# An antibody Fv against phosphoribosyl-ATP pyrophosphatase

Target, from Bacteroidota: MSIKNDCDNDTLLVKAVPHGPTCHTGTDTCWGEDNESNPLAFLSELQDFIERRHKEMPEGSYTTSLFQKGVNRIAQKVGEEALETVIEATNGTNDKLIYEASDMFYHLIVLLTEKGLRIEDVAAELQKRHDPNWDKARRVKKSKE

Starting Fv: VH: QVQLVQSGAEVKKPGSSVKVSCKASGGSIKKLQISWVRQAPGQGLEWMGWIFRLVGIANYAQKFQGRVIITADESSNTAYMELNSLKSEDTAVYYCAKRGSSSDDSPSLHSGRAFDIWGQGTMVTVSS VL: DIVLTQTPLSLPVSLGDQASISCRSSQSLLDLHGNSDLHWYLQKPGQSPKLLIYKASFRASGVPDRFSGSGSGTDFTLKISRVEAEDLGVYFCSQSEKIDNYTFGAGTKLELK

The site was mostly helical, with acidic Glu80, Glu84 and Glu88, hydrophobic Leu83, Val86 and Ile87, several tyrosines and basic residues, and a loop at Asn91 to Thr93. Binder residues are marked VH or VL and numbered sequentially along each chain; all others are the target's. Nothing was measured in a laboratory: every structure and outcome was computed.

## The CDR-L3 and CDR-H2 contacts

Design 1 changed VH leucine 54 to phenylalanine, serine 106 to proline and proline 107 to tyrosine, and VL isoleucine 99 to phenylalanine. VH Leu54 had rested on Thr90, and VL Ile99 on Glu80. Predicted binding was neither tighter nor looser, so the start remained the working design. The rings also reached Val86 and Gln76, respectively, but VH Val55 lost Val86, suggesting an even trade.

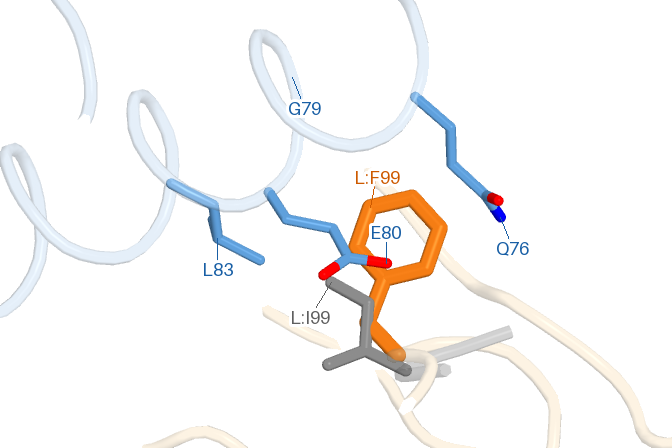
VL isoleucine 99 to phenylalanine near Gln76 and Glu80, with the old side chain gray, the new one orange and target residues blue. Here and below, any dashes link polar atoms that lie close in one sampled model; the text counts only contacts that most of the models share.

Design 2 changed VH aspartate 105 to glycine and serine 108 to asparagine, and VL aspartate 31 to methionine and glutamate 97 to aspartate. VL Asp31 had grazed Tyr62, and VL Glu97 had held Arg73 by a salt bridge and a backbone hydrogen bond. The predicted advantage went to the working design. The shorter VL Asp97 kept only the salt bridge, one possible cost.

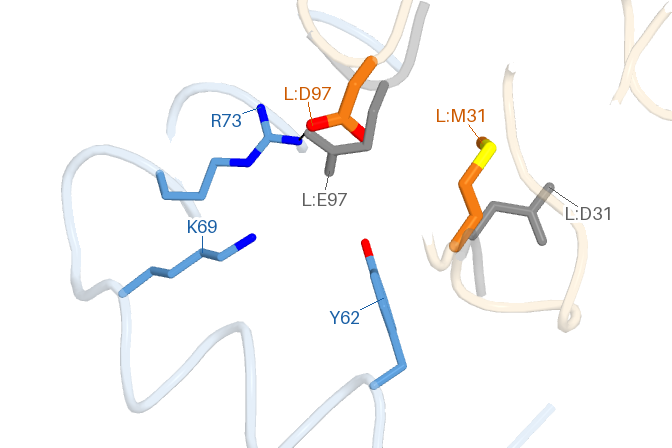
VL glutamate 97 to aspartate and aspartate 31 to methionine, with Tyr62, Lys69 and Arg73.

Design 3 changed VH glutamine 33, valine 55 and serine 111 to leucine. VH Gln33 had brushed Ile87, and VH Val55 had leaned on Val86. It came out better in the prediction and became the working design. VH Leu33 lightly met Leu83 and Ile87, while VH Leu55 kept Val86. Leucine plausibly suited this hydrophobic patch, though no substitution could be credited alone.

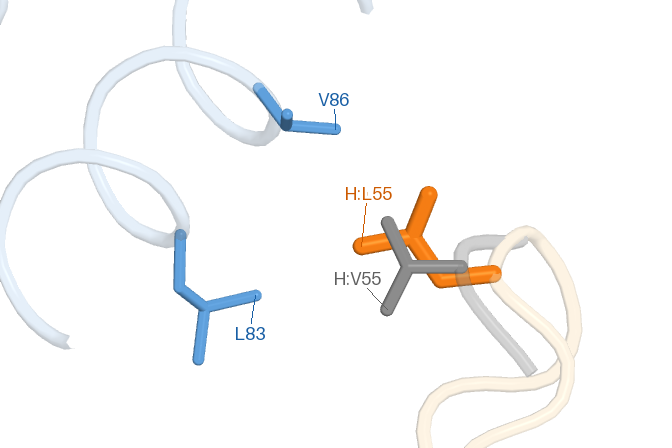
VH valine 55 to leucine beside Leu83 and Val86.

## The tyrosine face and the flanking loops

Design 4 changed VH leucine 109 to threonine and histidine 110 to phenylalanine, and VL aspartate 31 to glycine and leucine 32 to tyrosine. Both VH residues had touched Tyr99, and VL Leu32 had nestled among Tyr62, Asp103, Tyr106 and His107. Of the two, the working design was the better predicted binder. VL Tyr32 lost Asp103 and His107, perhaps fitting the pocket poorly, and VH Thr109 left Tyr99.

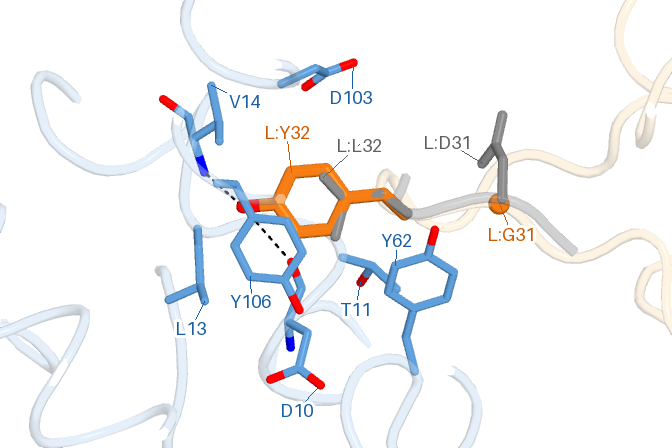
VL leucine 32 to tyrosine and aspartate 31 to glycine near Tyr62, Asp103 and Tyr106.

Design 5 changed VH leucine 55 (on Val86) to glutamine, VH serine 106 (skimming Lys96) to aspartate, and VL aspartate 31 (near Tyr62) to lysine. It showed poorer modelled binding. VH Gln55 put a polar group against Val86, and VL Lys31 approached the like-charged Lys77; either might have hurt.

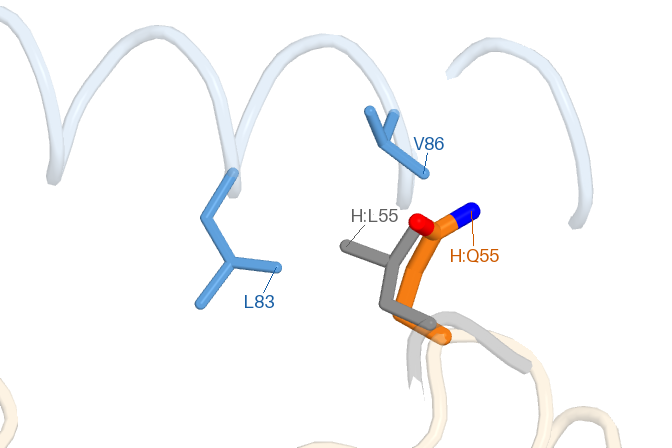
VH leucine 55 to glutamine beside Leu83 and Val86.

Design 6 changed VH lysine 31 to asparagine and aspartate 105 to glycine, and VL lysine 98 and asparagine 101 to serine. VH Lys31 had bonded through its backbone to Asn91, and VL Lys98 had lain against Arg73. By prediction, it might well bind as tightly as the working design, which stayed. VL Ser98 hydrogen-bonded to Gln76 and Glu80, perhaps offsetting the lost Asn91 bond.

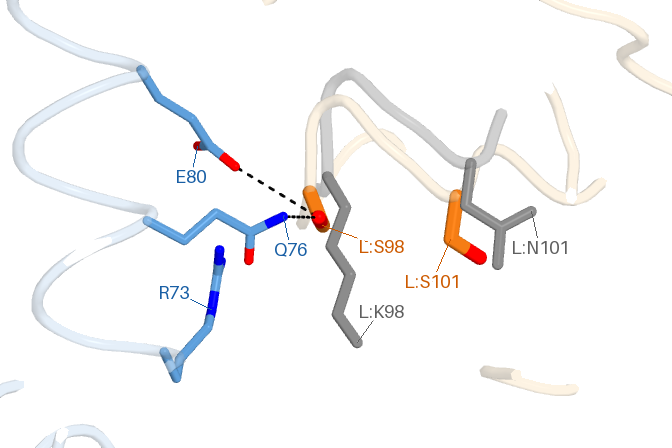
VL lysine 98 and asparagine 101 to serine, with Arg73, Gln76 and Glu80.

Design 7 changed VH leucine 55 (on Val86) to isoleucine, VL aspartate 31 (near Tyr62) to arginine, and VL lysine 98 (on Arg73) to glutamate. These substitutions made a looser predicted binder. VL Glu98 paired with Arg73 and VL Arg31 with Glu81, but the arginine also neared Lys77, VH Ile55 only grazed Val86, and VL Leu32 lost Asp103. The new salt bridges apparently could not compensate.

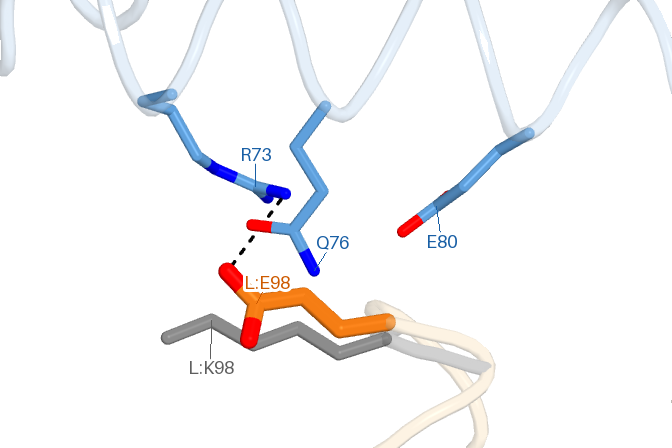
VL lysine 98 to glutamate near Arg73, Gln76 and Glu80.

## The acidic helix and its neighbors

Design 8 changed VH arginine 99 to threonine and serine 101 to arginine, and VL aspartate 31 to serine and leucine 32 to tryptophan. VH Arg99 had formed a salt bridge with Glu84, and VL Leu32 had occupied the Tyr62 pocket. The working design held a large predicted advantage. VL Trp32 added contacts and VH Arg101 paired with Glu88, but the Glu84 bridge from VH 99 vanished, a plausible cause.

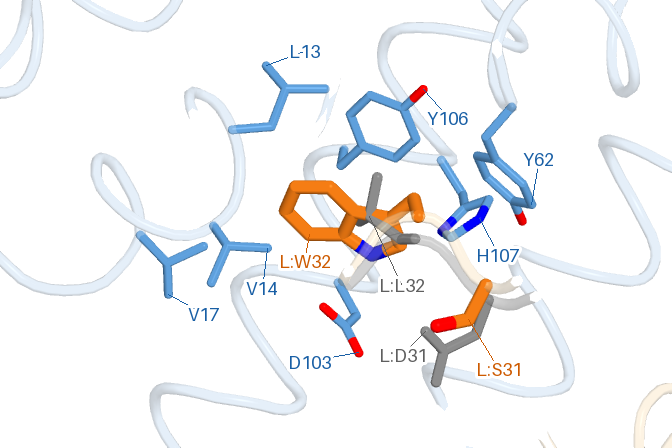
VL leucine 32 to tryptophan and aspartate 31 to serine near Tyr62, Asp103, Tyr106 and His107.

Design 9 changed VH lysine 31 (on Asn91) to asparagine, leucine 32 (clear of the target) to phenylalanine and leucine 109 (on Tyr99) to proline, and VL isoleucine 99 (on Glu80) to leucine. The prediction was about equivalent, and nothing was carried forward. VH Asn31 kept the backbone bond and VL Leu99 kept Glu80. VH Pro109 lost Tyr99, so that contact seemed dispensable.

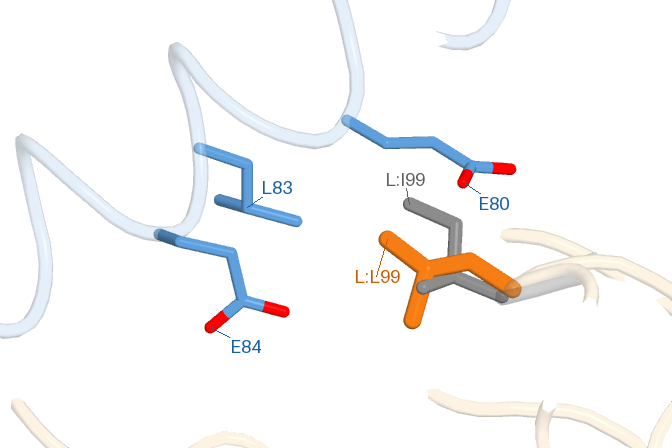
VL isoleucine 99 to leucine near Glu80, Leu83 and Glu84.

Design 10 changed VH tryptophan 50 (on Leu83) to glycine, arginine 99 (paired with Glu84) to leucine, leucine 109 (on Tyr99) to asparagine and leucine 111 (making no contact) to glutamate. The working design was by far the better predicted binder. VH Gly50 and Leu99 reached nothing, so hydrophobic cover and a salt bridge disappeared together, probably explaining the drop.

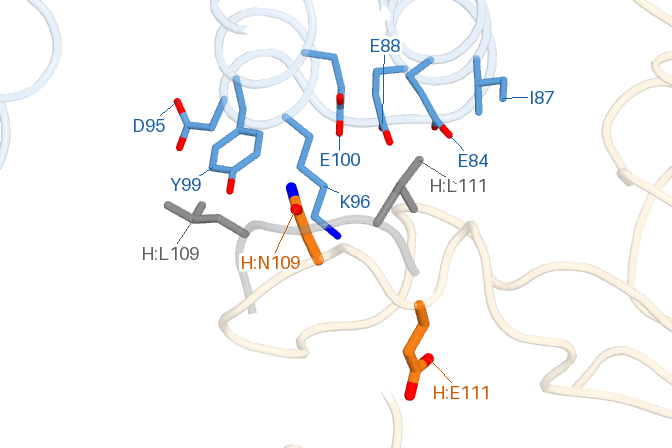
VH leucine 109 to asparagine and leucine 111 to glutamate near Glu88, Lys96 and Tyr99.

Design 11 changed VH serine 102 to glutamine, and VL leucine 32 to glutamine, histidine 33 to lysine and isoleucine 99 to arginine. VH Ser102 had hydrogen-bonded to Glu88, and VL His33 to Tyr99 and Asp103; the other two had touched the pocket and Glu80. It showed far poorer predicted binding. The complex could not be placed reliably, leaving no contacts to explain why.

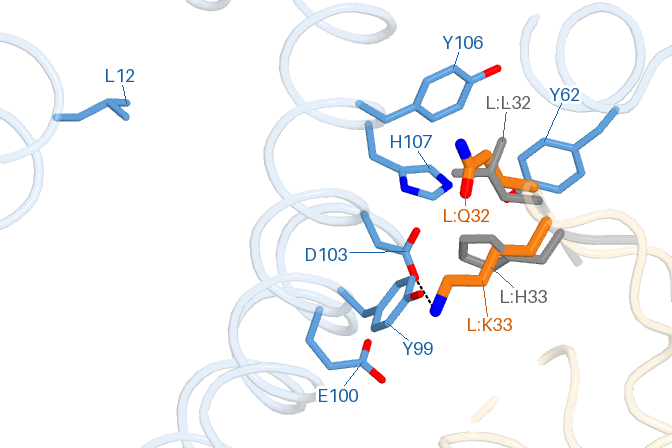
VL leucine 32 to glutamine and histidine 33 to lysine, with Tyr62, Tyr99, Asp103 and Tyr106.

## CDR-H3 and the light-chain loops

Design 12 changed VH lysine 31 (on Asn91) to leucine and leucine 109 (on Tyr99) to glutamine, and VL aspartate 100 (bonded to Gln76) to glutamine. It was expected to bind about as tightly as the working design, which was retained. VL Gln100 bonded to Glu80 instead, and VH Asp105 paired with Lys96, perhaps balancing the losses at Asn91 and Tyr99.

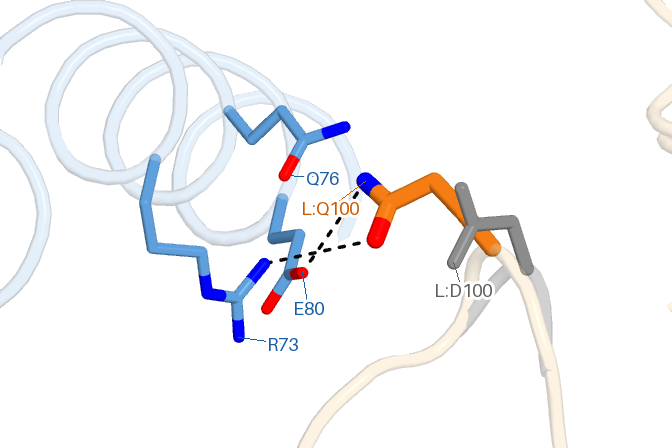
VL aspartate 100 to glutamine near Arg73, Gln76 and Glu80.

Design 13 changed VH aspartate 105 to glutamine, histidine 110 to glutamate and leucine 111 to serine. Only the histidine had touched the target, at Tyr99. Predicted binding was neither tighter nor looser, and the working design stood. VH Glu110 traded Tyr99 for a salt bridge with Lys96, suggesting an adaptable part of the loop.

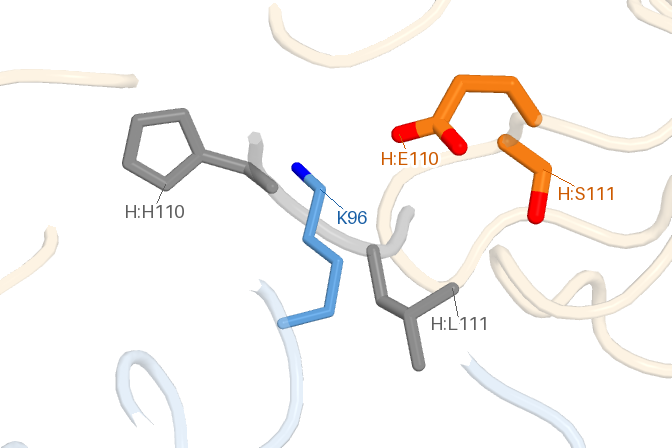
VH histidine 110 to glutamate and leucine 111 to serine near Lys96, with the old binder laid onto the new pose.

Design 14 changed VL leucine 32 (in the pocket) to arginine, glycine 34 (brushing Thr11) to asparagine and lysine 98 (on Arg73) to phenylalanine. The predicted advantage lay with the working design. VL Arg32 paired with Asp103 but lost His107, and although VL Phe98 touched more, VL Glu97 released Arg73. Charge seemed a poor replacement for leucine's fit.

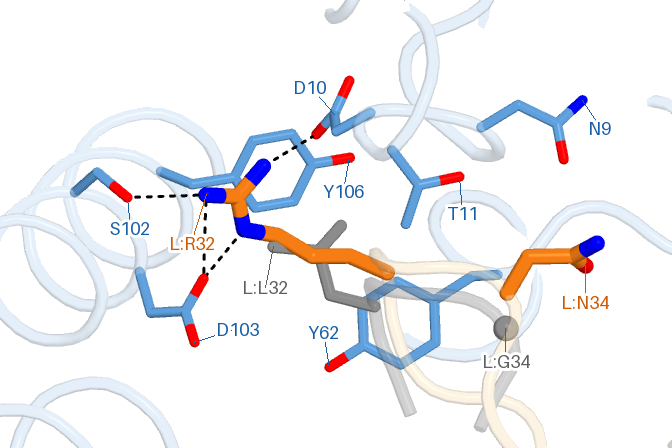
VL leucine 32 to arginine and glycine 34 to asparagine near Thr11, Tyr62, Asp103 and Tyr106.

Design 15 changed VH glycine 100 to isoleucine, serine 101 to threonine and proline 107 to serine, and VL leucine 30 to valine. VH Ser101 had grazed Asn91 and VL Leu30 Tyr62; the others had made no lasting contact. It scored better in the prediction and became the working design. VH Thr101 hydrogen-bonded to the Asn91 backbone, and VH Ser102 gained bonds to Glu88 and Thr93. The beta-branched residues may together have steadied CDR-H3.

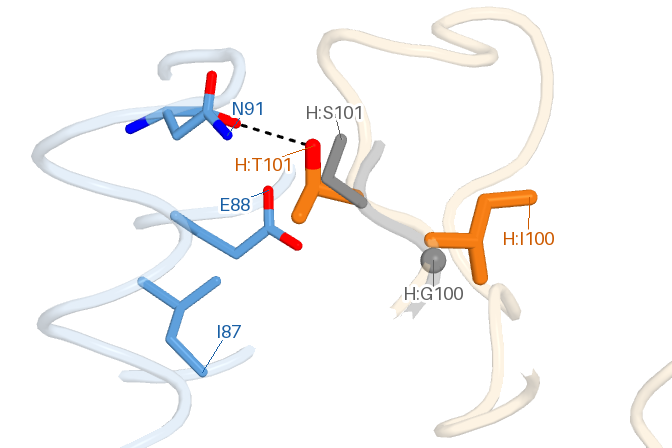
VH serine 101 to threonine and glycine 100 to isoleucine near Ile87, Glu88 and Asn91.

Design 16 changed VH leucine 54 (on Thr90) to methionine, isoleucine 57 (skimming Leu83) to leucine and arginine 113 (paired with Glu80 and Glu84) to leucine, and VL leucine 32 (in the pocket) to valine. The working design was much the better predicted binder. VH Leu113 lost both salt bridges, VL Val32 missed Asp103, and bonds to Asn91 and Thr93 lapsed. Leaving the glutamates without this partner probably contributed.

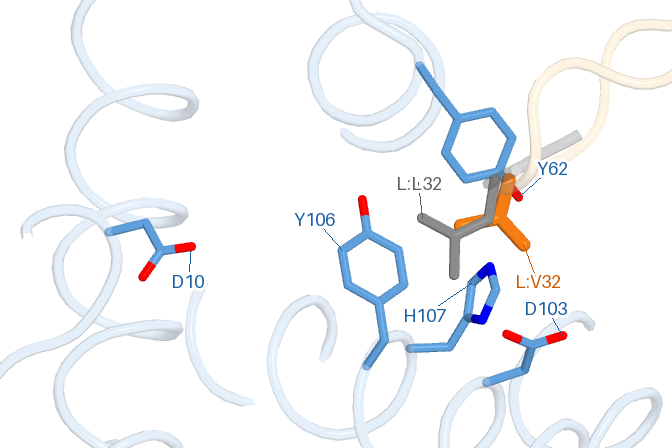
VL leucine 32 to valine near Tyr62, Asp103, Tyr106 and His107.

## What the target wants from a binder

The best was design 15, which carried the substitutions of design 3. Its predicted binding far surpassed the start's, though the modelled interface was only moderately confident.

Final Fv: VH: QVQLVQSGAEVKKPGSSVKVSCKASGGSIKKLLISWVRQAPGQGLEWMGWIFRLLGIANYAQKFQGRVIITADESSNTAYMELNSLKSEDTAVYYCAKRITSSDDSSSLHLGRAFDIWGQGTMVTVSS VL: DIVLTQTPLSLPVSLGDQASISCRSSQSLVDLHGNSDLHWYLQKPGQSPKLLIYKASFRASGVPDRFSGSGSGTDFTLKISRVEAEDLGVYFCSQSEKIDNYTFGAGTKLELK

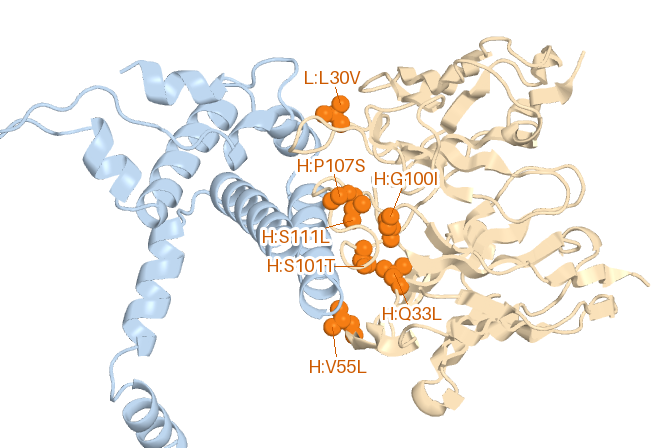
The final complex, target pale blue and binder pale orange, with side chains that differ from the start as orange spheres.

Substitutions always came in groups, so single-position lessons remained inferences. The predictions favored arginines at VH 99 and 113, facing Glu80 and Glu84, and hydrophobic cover from VH Trp50, Phe52, Leu54 and Leu55 over Leu83, Val86, Ile87 and Thr90. They favored small hydroxyl side chains at VH 101 to 103, bonding along Glu88 to Thr93. In the light chain, they favored Leu32 in the Tyr62 pocket, His33 against Tyr99 and Asp103, and Glu97 at Arg73.

VH 31, 105 and 109 and VL 100 appeared tolerant. The changes to avoid were removing either arginine and replacing VL Leu32 or Asp31: every design that did so lost predicted binding, even when it gained contacts or salt bridges.